User: The target is an SGNH hydrolase-type esterase domain-containing protein from Actinomycetes: MDHLLDGAPWRRLAIIGDSLAEGLGDPSPGYADASWADRLASALRRVRPDLAYLNLGRRHLRAAQVRDQQLHEALEFRPDLVSVVCGGNDMMMPDYDPVVVEAELDALVAPFREMGADVFLFTIQDITAVFPEQLGRGSLRQRIEALNERVRMVAQRRGALVVDMASHPTRADRESFSADMIHASRRGHAVLASATVSCLAGHLAARAVTPQDA

The starting design is a 74-residue minibinder: GKTTMDEAYEIIIKEVKKQNKLTKKQGFALMDIATEEFLKKYGITDPHDRIYILKIFYLVFYAAFDQLSDVLVD

Co-folded model of the target and the binder:
């Protein structure tokens, strides 16, 4: 029985971002048709059955569009736990500038932290780890690494959490990816959910040992 | 069968290697053209699918830079 989130204080979960927040991904044999965010909401509801849950995720959005289209509604929801999931679409486009993406991520994270919400971000897996060898890696790996660095910088600056998928043991597991090699499969969503629960549980344990504004 | 990613790779290598030196900006413009030809070939008209296919072409293009270094400049 998994009680990792026992004592979790969160009552209002908001998810904003792109297709990963929306929960896109291919079915996987033996896995429920549930996104990482829905799995997390269910896990939190086992502790607090009255958890309010808002997910505004929408495929294709870049970080600036997430800010323009989702931030106001998410702030009005008054969440106490927030995930900001964007930047991947920016990274894929020719006009990608990691400095601009960092500024947009900061603008998304800062207001939630200022209202006292806990915020968590993801680093993204290096998808080139599962590419056929003949395809190469080129500049794509560098673009991914640059994005992950900016995610970590924003999290450090604002006191947000990082669910580190870039270093996850399953990073080279092809079955964690959809056929498109871009989106997590249902198996990949289960892994994301497990990593998120572990991250949040670690945060709660650290606060219990040193109870201050952790 | 071939996956969309395998076919994008073949198209990208073929079309870029026809060229006599490209800037990266010109390479991206060529990827837009190659994507449109792919979409036409398979009759793909849904706007979300079109955006998705474009992303695959760019993904493969970035991954293939080492094989294209004799054509791509700047």

Where do they meet?

Advisor: The binder lays its third helix across a patch of target loops and helices. Binder H48 and K55 face the target's polar H60, binder L59 and Y62 sit against the target's hydrophobic L140, and binder A63 meets the backbone of the target loop at R137 and G138. The binder's first helix adds M5 and Y9 beside target L135. Every structure and binding outcome here is a computed prediction, not a measurement.

User: Is it true that Y52->L in the binder would leave predicted binding unaffected?

Advisor: No, binding is predicted to rise. On the third helix, the tyrosine rests against target H183, whereas leucine lies against target D180. A smaller side chain may fit more comfortably beside this loop. The L52 variant becomes the best design so far.

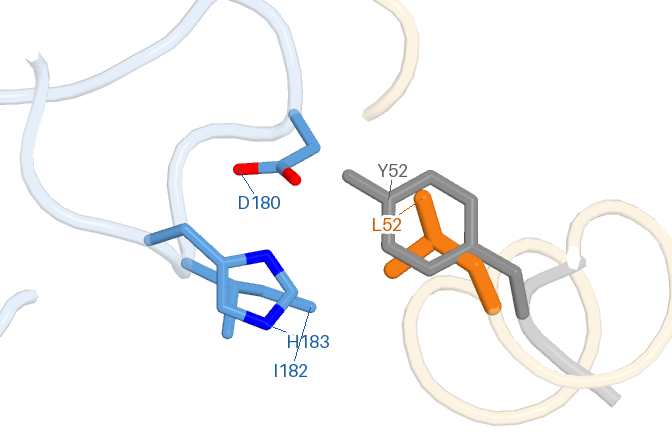
Y52->L is shown with the old side chain in gray, the new one in orange and target D180, I182 and H183 in blue. Throughout, dashed lines are the polar contacts of just the one model drawn; the text goes by what most predictions agree on, which may be fewer bonds.

User: Is the K55->N variant an improvement over the best design so far?

Advisor: No, it's predicted to be a large step backward. Lysine hydrogen-bonds to target H60 and N89 and lies along target M92, while the asparagine design has no reliable placement on the target. Asparagine can form hydrogen bonds too, but is probably too short to reach these partners. K55 stays.

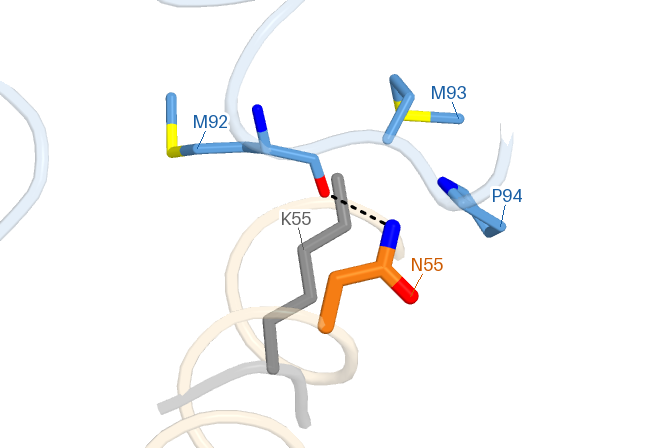
K55->N is shown near target M92, M93 and P94, with the old binder laid onto the new pose.

User: Is predicted binding better after L59->E, or not?

Advisor: It's far worse. Leucine sits among target M92, L140 and I182, and with glutamate the modelled complex becomes uncertain. The likely reason is the cost of burying a charge among hydrophobic side chains that cannot replace the water around it. L59 is kept.

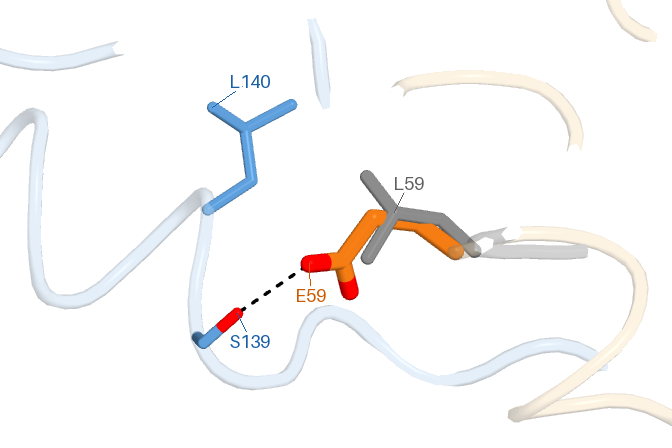
L59->E appears beside target S139 and L140, with the old binder superimposed on the new pose.

User: Would Y62->N leave binding unaffected in the predictions?

Advisor: No, predicted binding drops sharply. Tyrosine contacts target M92, L140 and R143, hydrogen-bonds to R143 and the M92 backbone, and pairs its own backbone with those of target S139 and L140. The asparagine design cannot be placed with confidence. A short, polar amide may cover this largely nonpolar surface poorly, and the swap is dropped.

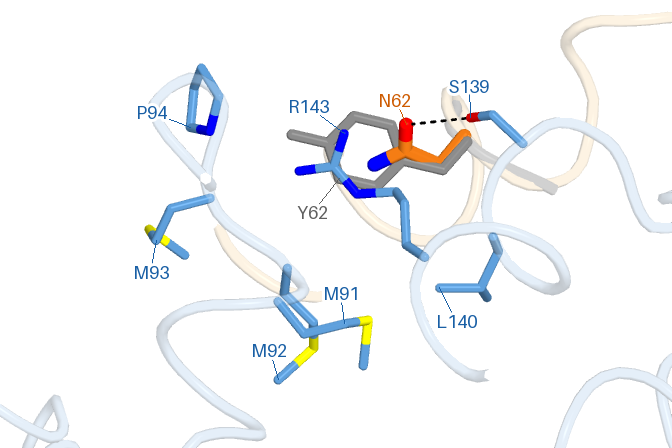
Y62->N is shown among target M91, M92, M93, P94, S139, L140 and R143.

User: Does V60->M improve on the best design so far?

Advisor: No, it's a large step backward in predicted binding. Valine only grazes target L135, yet methionine leaves no dependable model of the complex. So light a contact doesn't explain the loss, though there may be little room for a longer side chain. V60 stays.

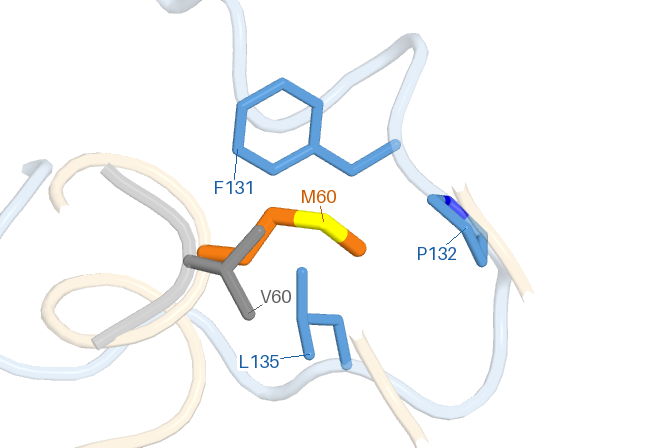
V60->M is shown beside target F131, P132 and L135.

User: Is modelled binding better after Y62->L, or not?

Advisor: Better, yes. Leucine gives up the tyrosine's hydrogen bonds to target M92 and R143 but still nestles against both and against target L140. The backbone bond to L140 remains, while the one to target S139 goes. Nearby, binder F65 gains contact with S139, and binder A63 loses its backbone bond to target G138. Set beside asparagine, this suggests that nonpolar contact matters more here than the tyrosine hydroxyl. L62 is carried forward with L52.

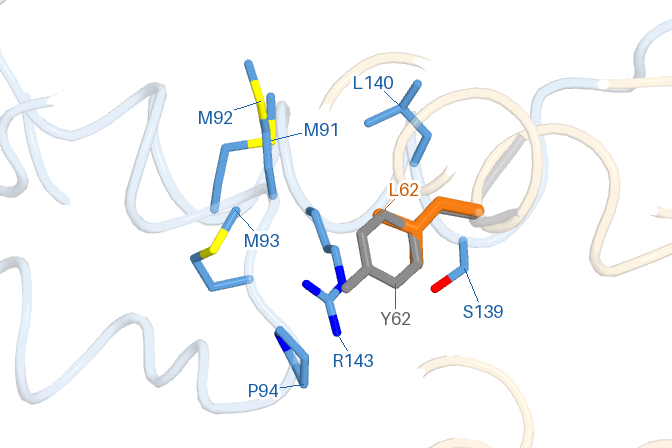
Y62->L is shown with target residues including M92, S139, L140 and R143.

User: Is it true that F65->D would make no difference to predicted binding?

Advisor: No, binding is expected to rise. Phenylalanine simply leans on target S139, whereas aspartate hydrogen-bonds to both its side chain and its backbone. Binder A63 also regains its backbone bond to target G138. A carboxylate plausibly suits the serine's hydrogen-bond donors better than an aromatic ring does. D65 joins the best design so far.

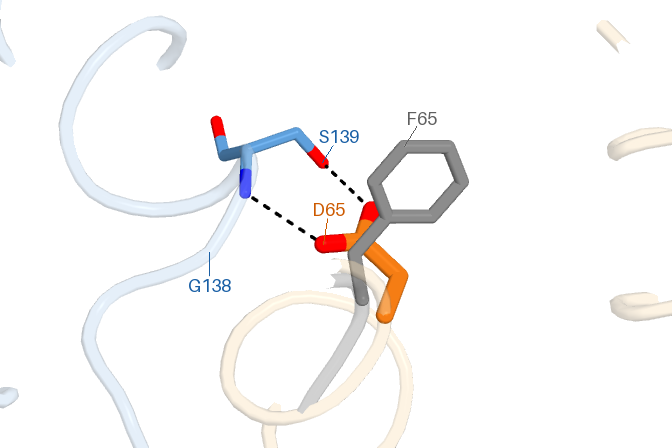
F65->D is shown next to target G138 and S139.

User: Is the D65->E variant an improvement on that?

Advisor: No, it's predicted to be on par. Glutamate keeps the hydrogen bonds to target S139 and also rests against it, while binder L62 loses its backbone bond to target L140. Either acid seems able to serve here, and D65 stays.

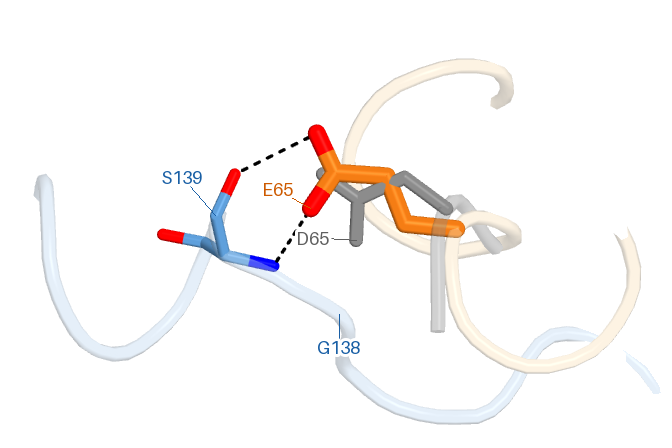
D65->E is shown alongside target G138 and S139.

User: Is predicted binding better after D66->V, or not?

Advisor: It's much worse. Aspartate lies against target G138, and the valine design has no trustworthy bound arrangement. That contact alone doesn't account for the drop. Valine branches close to the backbone and might disturb this end of the third helix, but that is a guess. D66 is retained.

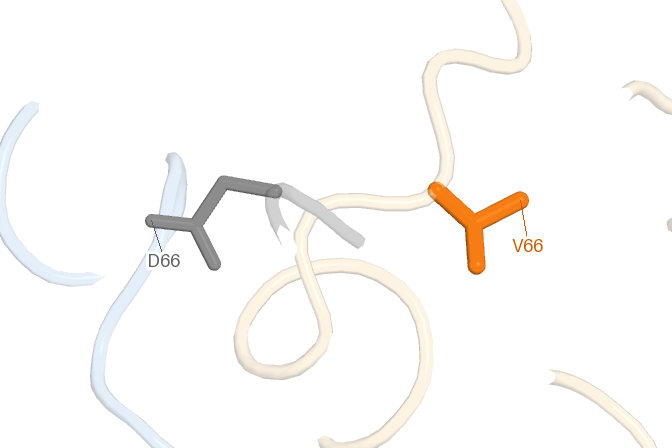
D66->V is shown with the old binder laid onto the new pose and no target residue close enough to draw.

User: Would H48->D leave modelled binding unaffected?

Advisor: No, binding is predicted to rise. Toward the other end of the third helix, histidine touches target R59 and hydrogen-bonds to target H60. Aspartate keeps a hydrogen bond to H60 and forms a salt bridge with R59, so the gain probably comes from pairing opposite charges. D48 is carried forward with L52, L62 and D65.

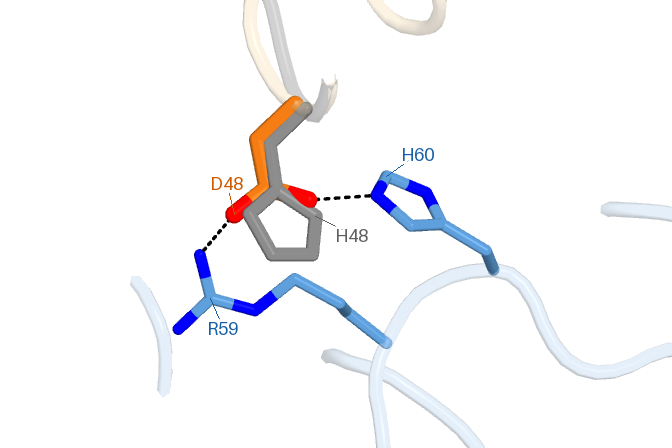
H48->D is shown with target R59 and H60.

User: Is K55->I an improvement over the best design so far?

Advisor: No, it's a predicted step backward. Isoleucine preserves the contact with target M92 but cannot make lysine's hydrogen bonds to target H60 and N89. Together with the asparagine result, this suggests that the position needs both a long carbon chain and a polar tip. K55 stays.

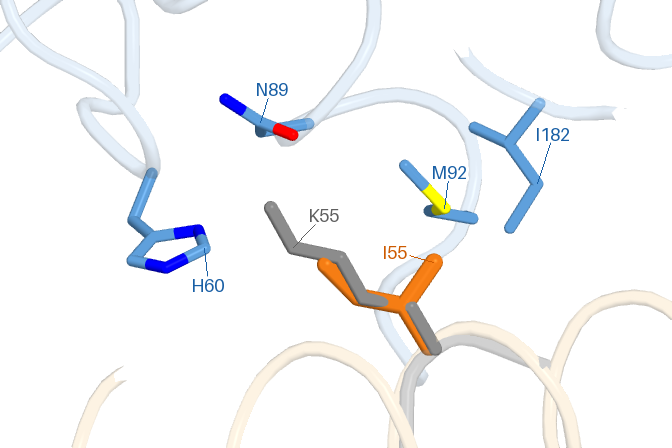
K55->I is shown among target H60, N89, M92 and I182.

User: Is computed binding better after L59->W, or not?

Advisor: It's worse. Tryptophan keeps leucine's contacts with target M92, I127, L140 and I182 and also reaches target F131. Binder A63 gains contact with target R137, and binder Q67 hydrogen-bonds to the backbone of target L135. However, binder M5 loses target P132, and binder D66 loses target G138. The bulky ring may shift the surrounding interface at a cost that the added contacts don't repay. L59 remains.

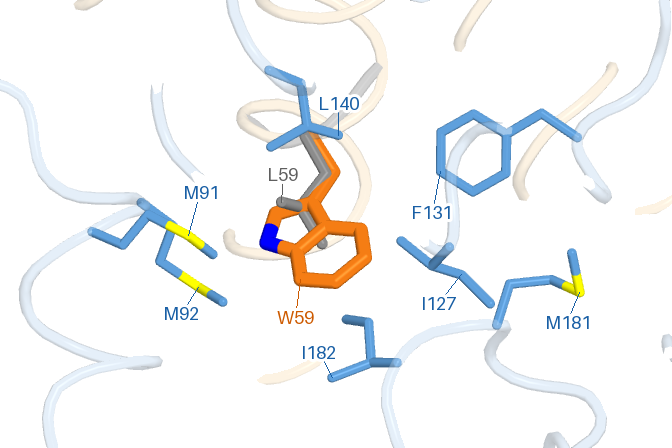
L59->W is shown with target residues including M92, I127, F131, L140 and I182.

User: Is it true that V60->Y would leave predicted binding as it is?

Advisor: No, it is expected to fall steeply. Valine touches target L135, and tyrosine reaches target F131 as well, but binder M5 loses its hold on target F131, P132 and L135. The ring appears to crowd the first helix away from this loop. Limited space would also fit the methionine result. V60 is kept.

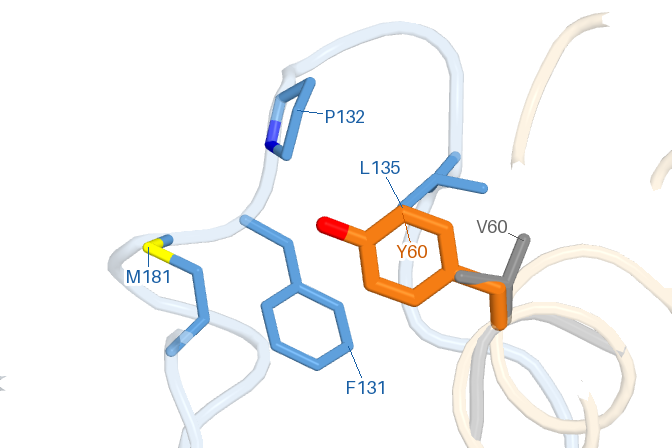
V60->Y is shown beside target F131, P132, L135 and M181.

User: Does the L62->T variant improve on the best design so far?

Advisor: No, the predictions put it on par. Threonine loses leucine's contact with target M92 but still meets target L140 and R143. It keeps the backbone pairing with target S139 and L140, and its backbone adds a hydrogen bond to S139. Its methyl group may supply nonpolar contact that asparagine lacks. L62 stays.

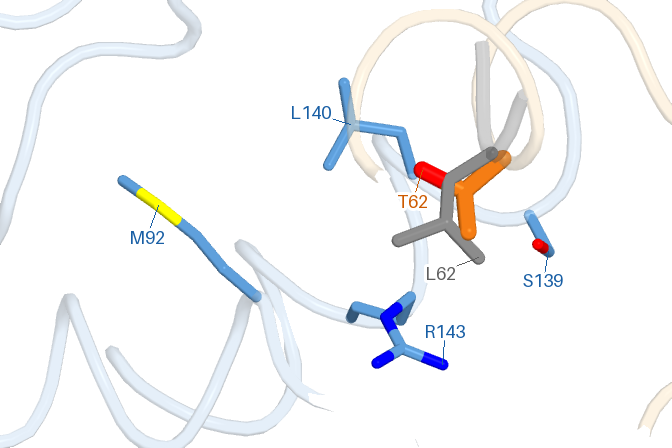
L62->T is shown with target M92, S139, L140 and R143.

User: Is predicted binding better after L52->I, or not?

Advisor: Not better, essentially unchanged. Leucine lies against target D180, while isoleucine touches target H183, as the starting tyrosine does. Leucine's advantage over tyrosine may therefore reflect its size more than which loop residue it meets. L52 is kept.

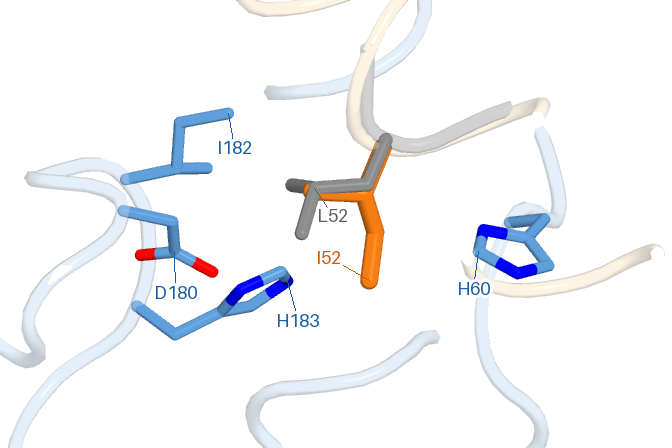
L52->I is shown near target H60, D180, I182 and H183.

User: Would L52->T leave predicted binding unaffected?

Advisor: Yes, essentially unaffected. In place of leucine's contact with target D180, threonine only brushes target H60, D180 and I182, while binder I56 gains contact with I182. Position 52 seems to tolerate several side chains smaller than tyrosine, even with little direct contact. L52 stays.

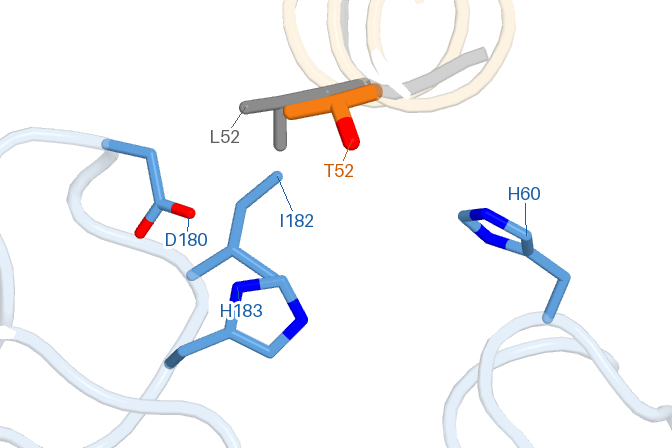
L52->T is shown beside target H60, D180, I182 and H183.

User: Which design comes out best overall?

Advisor: The one carrying H48->D, Y52->L, Y62->L and F65->D. It is predicted to bind far better than the start, and its interface is modelled with confidence. Its sequence is: GKTTMDEAYEIIIKEVKKQNKLTKKQGFALMDIATEEFLKKYGITDPDDRILILKIFYLVFLAADDQLSDVLVD

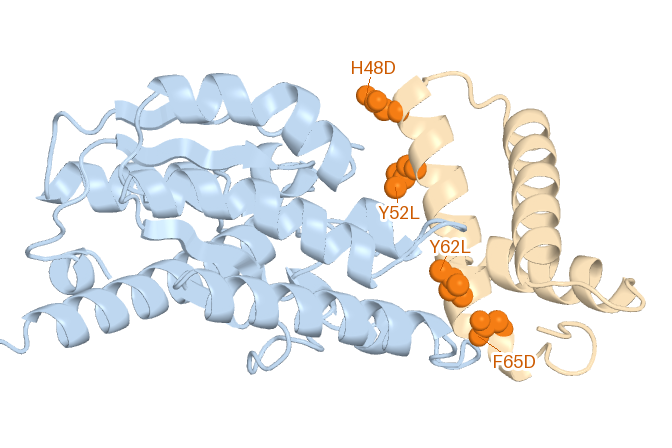
The whole final complex is shown with the target in pale blue, the binder in pale orange and the side chains that differ from the start as orange spheres.

User: What does this target want from a binder?

Advisor: The predictions favor a helix with a hydrophobic middle and polar anchors on either side. At its centre, binder L59 fits among target M92, I127, L140 and I182, while binder K55 reaches target H60 and N89. Binder position 62 does best with leucine or threonine against target L140 and R143, and the binder backbone at 62 and 63 pairs with the target's from R137 to L140. Acidic binder residues suit the flanks: aspartate at 48 for target R59 and H60, and aspartate or glutamate at 65 for target S139. At binder position 52, leucine, isoleucine and threonine do about equally well.

In the binder, the predictions argue against shortening K55 or removing its polar tip, putting an acid or a bulky ring at 59, using asparagine at 62, or replacing D66 with valine. They also favor keeping position 60 small, probably so that binder M5 has room to lie against target F131, P132 and L135.